Scientist: The target is MlaB, a possible component of the lipid asymmetry ABC transporter MlaABCDEF from Campylobacter iguaniorum: MRYLSLLVMAFLMSGCIAKDAPNMRYYELNALLSSQPRCDRSANVEVYVEPIKSLDTFQTRGIIYKQDNQISYLDNSKFIAYPSVMIYKSLISYLDFNCKFKPVLSKNDAKVVLKISLLNLYANKNSANLELFVSVIQNDKTIANKLFRIKKDMIKFSDEDIALAMNQAMNEFFKELHELLKELA

The starting design is a 63-residue minibinder: DVEIEKAIESLTSAAMQAVLFDDAPDEVLAEYERQLEAMLEETGSEDVQYHLELFRRVRAERQ

Modelled complex:
Amino acid sequence: MRYLSLLVMAFLMSGCIAKDAPNMRYYELNALLSSQPRCDRSANVEVYVEPIKSLDTFQTRGIIYKQDNQISYLDNSKFIAYPSVMIYKSLISYLDFNCKFKPVLSKNDAKVVLKISLLNLYANKNSANLELFVSVIQNDKTIANKLFRIKKDMIKFSDEDIALAMNQAMNEFFKELHELLKELA
Amino acid sequence: DVEIEKAIESLTSAAMQAVLFDDAPDEVLAEYERQLEAMLEETGSEDVQYHLELFRRVRAERQ
């Protein structure tokens, strides 16, 4: 009788705990790599990418959307890591996959240094928006500065479509940055 | 007109590099902000207005 009462109490408490679990989804930003043709890496330009700086607003795993003058986060969706970290890792992968540039681990081994700041990453009802400022340095001199403003339209406003559009915006940035570096080299 | 566009690009680039990547002292940043304000008043450029708003936002985060 005493042990049966304790068992019933344990069942009641377990039922209450289970009903409030959140249903969270996690998203990642990744380089979209094409089928790779063979290439000769002996002519590649060594590039050092500094860790990407971010404004405080974007030092979060929250996925930001803006409506009028209000900033909100998606309720049940987060990034798996900080956007600046995911963009940095993805850029290194993108550069390593493409044959014209070789990412290096030290500024001293590089012919080109990239400084990048993440300025904006958000969705509104119509689009995903990404803004980065890039400084390109060669021989300890700034040889280019560019503000990248990339917008990707969405057909519908859902968490999955937002994450997809943000990833498309990031990959468009990689493509545009790669073209800038080719023009300078 | 081409000279104005080159001046805008030069000023906006230098200001953004100073506020984002250089360890520029506050008096240097204040001078860049004044120059951006003057350029906006002289040109009415939407690009200058956008860079000034961005410059101010980044500068505020450093304080």
């Amino acid at each position: 009788m005493r042990y049966l009462s304790l068992l019933v109490m344990a069942f009641l408490m377990s039922g209450c705990i289970a009903k409030d679990a959140p249903n969270m989804r996690y998203y990642e930003l990744n380089a979209l790599l094409s089928s790779q043709p063979r290439c000769d890496r002996s002519a590649n330009v060594e590039v050092y990418v500094e860790p990407i700086k971010s404004l405080d607003t974007f030092q979060t795993r929250g996925i930001i959307y803006k409506q009028d003058n209000q900033i909100s986060y998606l309720d049940n969706s987060k990034f798996i890591a900080y956007p600046s970290v995911m963009i940095y890792k993805s850029l290194i992968s993108y550069l390593d996959f493409n044959c014209k540039f070789k990412p290096v681990l030290s500024k001293n081994d590089a012919k080109v240094v990239l400084k990048i700041s993440l300025l904006n990453l958000y969705a509104n009802k119509n689009s995903a928006n990404l803004e980065l400022f890039v400084s390109v340095i060669q021989n300890d001199k700034t040889i280019a500065n560019k503000l990248f403003r990339i917008k990707k339209d969405m057909i519908k406003f859902s968490d999955e479509d937002i994450a997809l559009a943000m990833n498309q915006a990031m990959n468009e940035f990689f493509k545009e940055l790669h073209e800038l570096l080719k023009e300078l080299a | 007109d081409v000279e104005i566009e080159k001046a805008i690009e030069s000023l906006t680039s230098a200001a953004m590099q100073a506020v984002l990547f250089d360890d520029a002292p506050d008096e240097v940043l204040a001078e860049y902000e004044r120059q951006l304000e003057a350029m906006l008043e002289e040109t009415g450029s939407e690009d200058v207005q956008y860079h000034l708003e961005l410059f101010r936002r980044v500068r505020a985060e450093r304080q």

Where do they meet?

Colleague: Mostly along the target's strands. From binder helix 1, Met16, Leu20 and Phe21 cover the area around target Phe133, while Ser13 and Gln17 meet target Asn145. From helix 3, Tyr50, His51 and Leu54 lie against target Leu147, and Val58 and Glu61 reach a target loop at Leu55. All structures and binding effects here are predicted, not measured.

Scientist: The first round puts leucine in place of Phe21 and Arg57, and arginine in place of Glu61. Which binds more strongly, variant or start?

Colleague: The start, by a wide predicted margin. The variant has no reliable placement, so contacts cannot explain why. The start remains the working design, which changes only when a round improves on it.

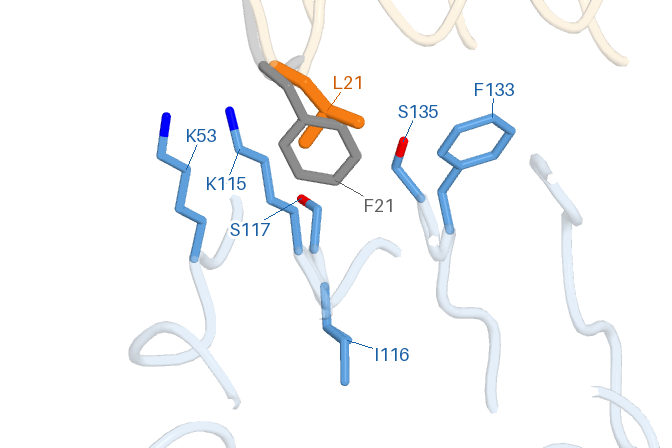
Leucine in place of Phe21, overlaid on the earlier pose, with the old side chain gray, the new orange, and target residues including Lys115 and Phe133 blue. The close-ups each come from a single predicted structure, whose polar contacts are dashed; the text follows the consensus of the predictions, so the two can differ.

Scientist: Should I worry about arginine in place of Ser13 with tyrosine in place of Phe21?

Colleague: Yes, binding is predicted to worsen. Arg13 gains a hydrogen bond to target Asn145, and Tyr21 bonds to target Ser117 and nearby backbone, but binder Gln17 loses target Thr142. New hydrogen bonds need not mean a better interface.

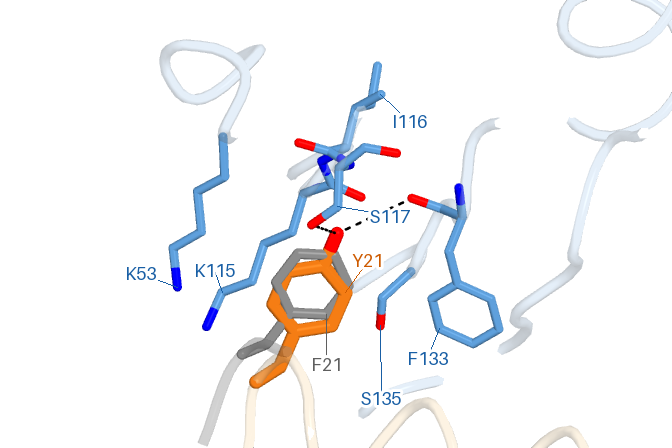
Tyrosine in place of Phe21, near target Ser117 and Phe133.

Scientist: Is glycine in place of Leu20, with glutamine in place of Phe21 and leucine in place of Glu61, harmful or helpful?

Colleague: Very harmful, the predictions say. No dependable pose emerges, though stripping hydrophobic cover from target Phe133 is a plausible cause.

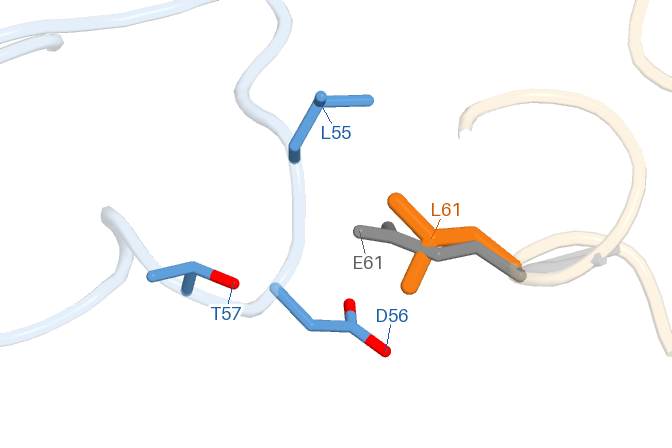
Leucine in place of Glu61, overlaid on the earlier pose beside target Leu55 and Asp56.

Scientist: Might lysine in place of Ser13 and glutamine in place of Met16 weaken binding?

Colleague: Yes, far poorer binding is expected. The original residues touch target Asn145 and Phe133, respectively. Added bulk or polarity may fit badly there, but the variant's position is uncertain.

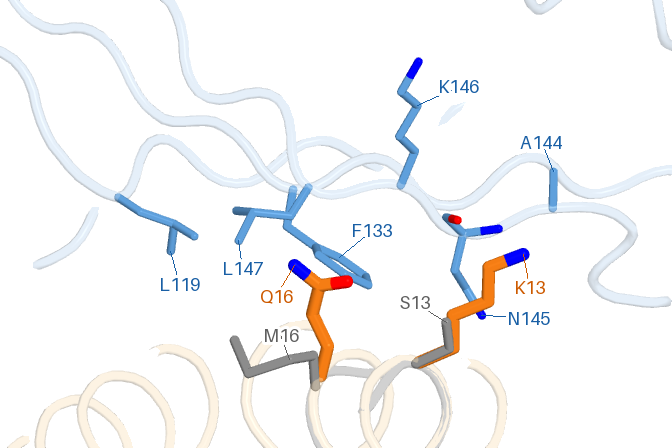
Lysine in place of Ser13 and glutamine in place of Met16, overlaid on the earlier pose near target Phe133 and Asn145.

Scientist: How does glutamate in place of both Gln17 and Asp47 rank against the working design?

Colleague: The variant is predicted to bind more strongly, so both mutations carry forward. Glu17 keeps the hydrogen bonds to target Thr142 and Asn145, perhaps accepting them better as a carboxylate, and binder Leu20 gains a backbone bond to target Lys53. Position 47 makes no lasting contact either way, but its contribution cannot be separated.

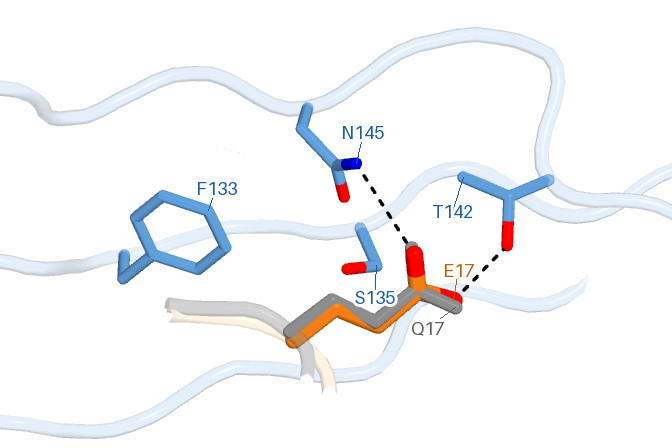
Glutamate in place of Gln17, near target Thr142 and Asn145.

Scientist: I'm worried threonine in place of Ser13 might wreck binding. Should I be?

Colleague: Yes, predicted binding falls sharply. Serine rests against target Asn145, and threonine's extra methyl might crowd that spot or strain the helix. Without a trustworthy pose, that remains an inference.

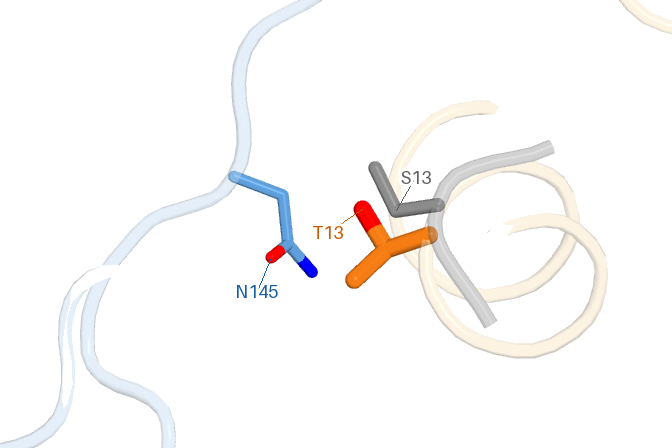
Threonine in place of Ser13, beside target Asn145.

Scientist: Do glycine in place of Ala24, alanine in place of Tyr50 and glutamine in place of Glu61 help or harm?

Colleague: They greatly harm modelled binding. Ala50 loses tyrosine's hydrogen bond to target Glu131 and its contact with target Leu147 and Arg149. Gln61 lets go of target Asp56, and the binder shifts. Position 24, in a binder loop, stays off the interface.

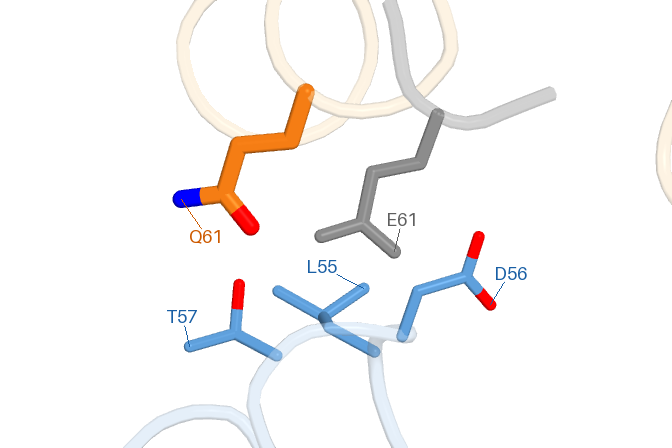
Glutamine in place of Glu61, near target Leu55 and Asp56.

Scientist: Would serine in place of Phe21 bind more poorly?

Colleague: Yes, that is the prediction. The ring spans a target patch including Lys115, Ile116 and Phe133, whereas serine holds no steady contact. This lone mutation suggests that burying a large nonpolar surface matters here.

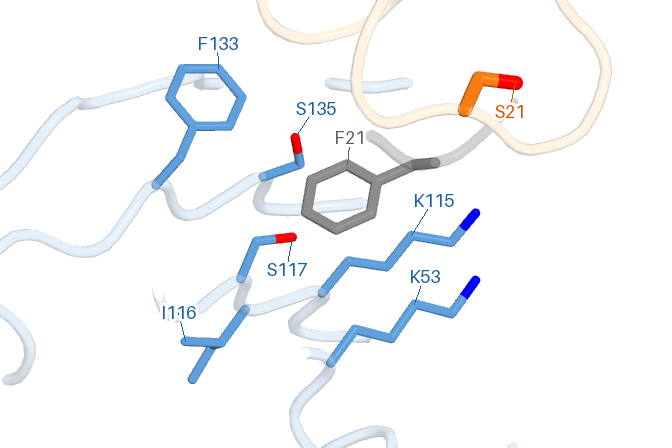
Serine in place of Phe21, with target Lys115, Ile116 and Phe133.

Scientist: Which is stronger, the working design or one with lysine in place of Glu17 and arginine in place of Glu61?

Colleague: The working design is predicted to be far stronger. Lys17 touches target Thr142 and Asn145 without hydrogen bonding, and Arg61 trades target Leu55 and Asp56 for a bond to Thr57. Removing the like-charge pairing with target Asp56 is apparently not enough to compensate.

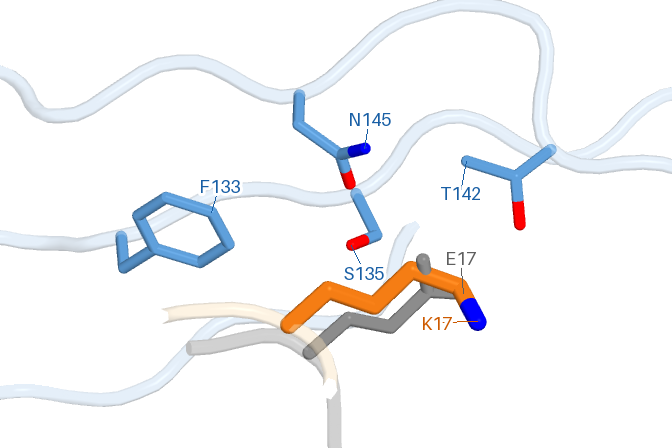
Lysine in place of Glu17, near target Thr142 and Asn145.

Scientist: Is glycine in place of Ser13, with leucine in place of Phe21, cause for concern?

Colleague: Yes, computed binding weakens. Leu21 reaches only target Lys115 and Phe133, and binder helix 3 loses contacts with target Leu119 and Leu55. Gly13 makes a backbone bond to target Asn145, though glycine may also loosen the helix.

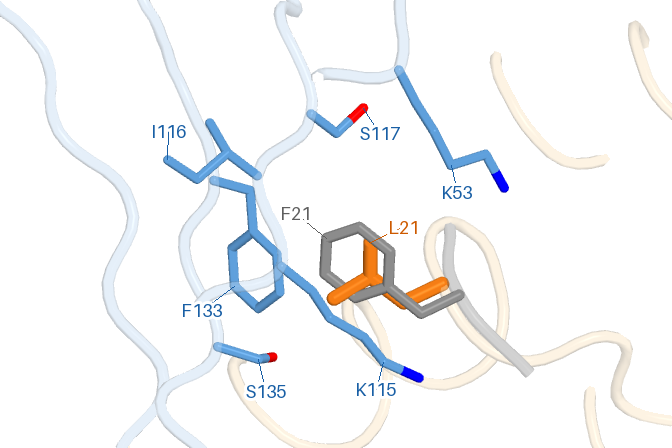
Leucine in place of Phe21, near target Lys115 and Phe133.

Scientist: And arginine in place of Glu17 with glutamate in place of Phe21: harmful or helpful?

Colleague: Severely harmful, by prediction. Arg17 lacks the hydrogen bonds to target Thr142 and Asn145, and Glu21 only grazes target Lys115. A carboxylate is costly to bury, so it probably substitutes poorly for the ring.

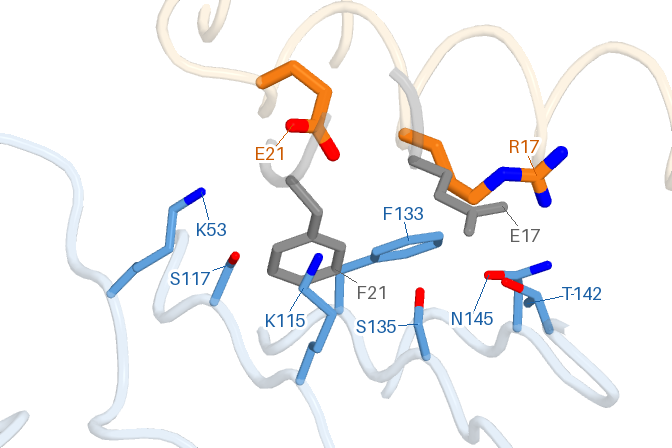
Glutamate in place of Phe21 and arginine in place of Glu17, with target Lys115, Phe133 and Asn145.

Scientist: Might asparagine in place of both Ser13 and Leu54, plus methionine in place of Phe21, reduce binding?

Colleague: Yes, a large drop is expected, and the binder cannot be placed reliably. Leu54 normally lies against target Leu119 and Leu147, unpromising neighbours for a polar amide, but any of these mutations could be responsible.

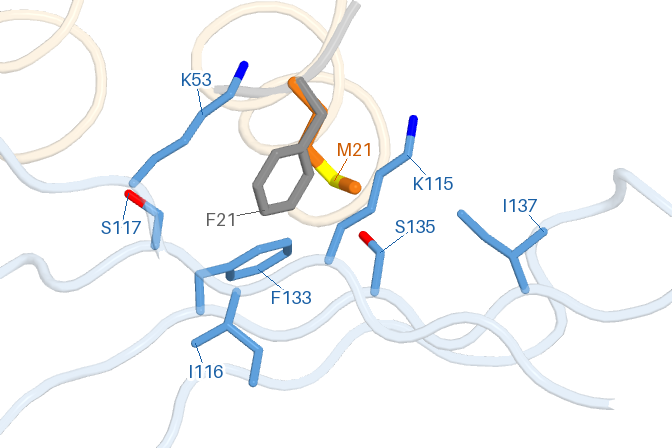
Methionine in place of Phe21, overlaid on the earlier pose near target Ile116 and Phe133.

Scientist: How does a round with proline in place of Ser10, leucine in place of Gln35 and glutamine in place of Glu61 compare?

Colleague: Predictions strongly favor the working design. Gln61 again loses the hydrogen bond to target Asp56's backbone. Positions 10 and 35 make no steady target contact, although proline could disrupt helix 1.

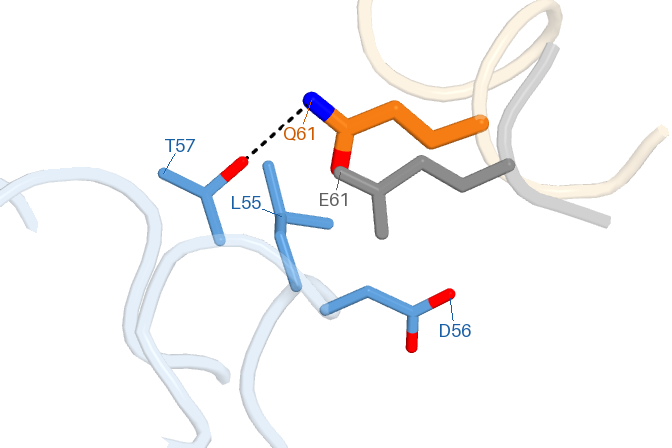
Glutamine in place of Glu61, beside target Leu55, Asp56 and Thr57.

Scientist: Should I be uneasy about aspartate in place of Glu17, valine in place of Leu20 and lysine in place of Arg57?

Colleague: Yes, binding is predicted to be much worse. Asp17 bonds to target Ser135 instead of Thr142 and Asn145. Val20 keeps target Phe133 but loses Lys53, Ser117 and Leu119, and Lys57 drops the bond to target Leu119's backbone. Similar chemistry with shorter reach seems insufficient.

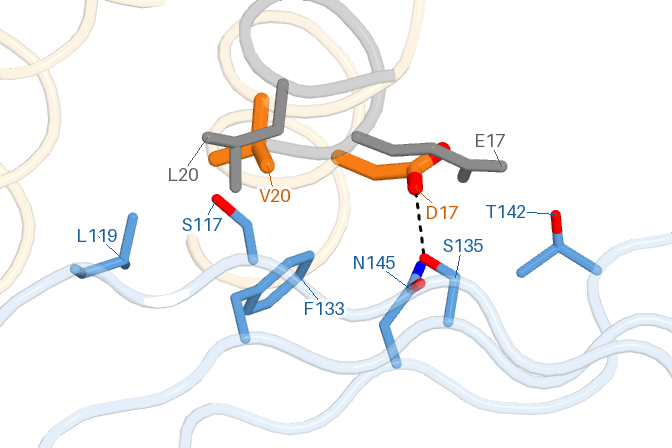
Valine in place of Leu20 and aspartate in place of Glu17, with target Leu119, Phe133 and Asn145.

Scientist: Is histidine in place of Tyr50 harmful or helpful?

Colleague: Helpful, according to the prediction, and it joins the working design. The smaller ring keeps the hydrogen bond to target Glu131 and contact with Arg149, but leaves Leu147. Binder Arg57 also loses its bond to target Leu119. Histidine may suit the charged neighbours better, though the contacts do not clearly explain the gain.

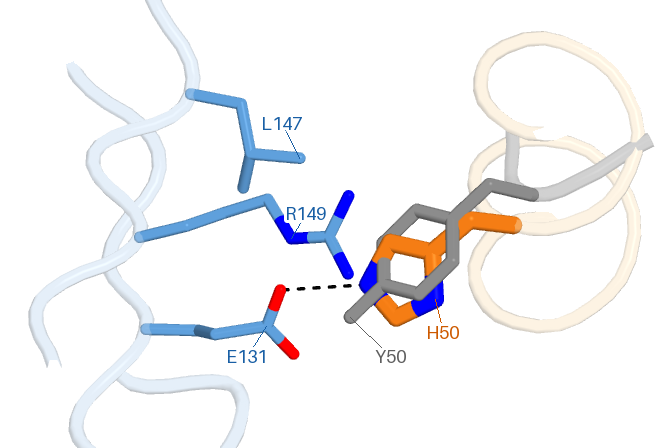
Histidine in place of Tyr50, with target Glu131, Leu147 and Arg149.

Scientist: Might isoleucine in place of Arg57, alanine in place of Val58 and glutamine in place of Arg62 bind more poorly?

Colleague: No, better binding is expected, and all are kept. Positions 57 and 58 go from resting against target Leu55 to merely brushing it, while 62 has no stable contact before or after. Shedding positive charge might help, but the contacts leave the cause open.

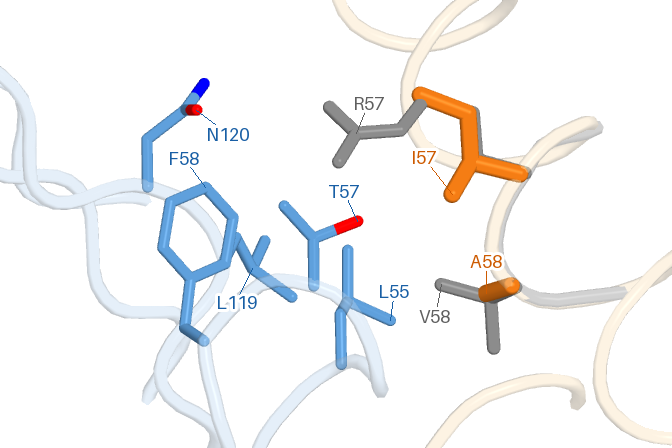
Isoleucine in place of Arg57 and alanine in place of Val58, near target Leu55 and Leu119.

Scientist: Which design is best overall?

Colleague: The one carrying Glu17, Glu47, His50, Ile57, Ala58 and Gln62. It has a confidently modelled interface and is predicted to bind far better than the start: DVEIEKAIESLTSAAMEAVLFDDAPDEVLAEYERQLEAMLEETGSEEVQHHLELFRIARAEQQ

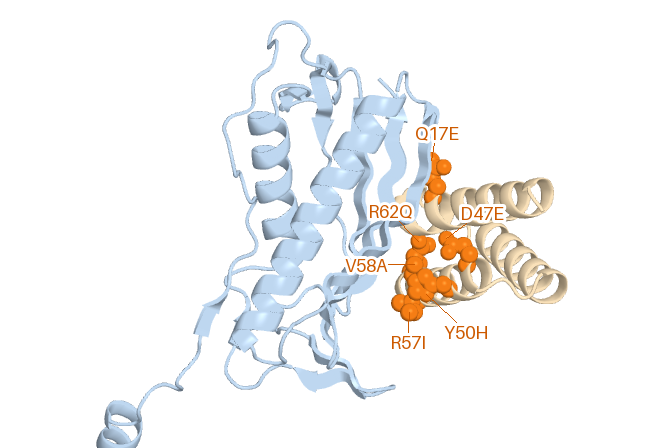
The whole final complex, target pale blue and binder pale orange, with side chains that differ from the start as orange spheres.

Scientist: So what does this target want from a binder?

Colleague: The predictions favor a hydrophobic centre: Met16, Leu20 and Phe21 around target Phe133, and Leu54 against target Leu119 and Leu147. Around it, they favor a small serine at 13, glutamate at 17 reaching target Thr142 and Asn145, histidine at 50 bonding to target Glu131, and glutamate at 61 meeting target Asp56's backbone. In the final model, binder Glu46 also forms a salt bridge with target Arg149.

The clearest things to avoid are threonine at 13 and serine at 21, each tested alone. Combined mutations argue, less directly, against other replacements for Phe21, shorter side chains at 17 and 20, and positive charge at 17 or 61.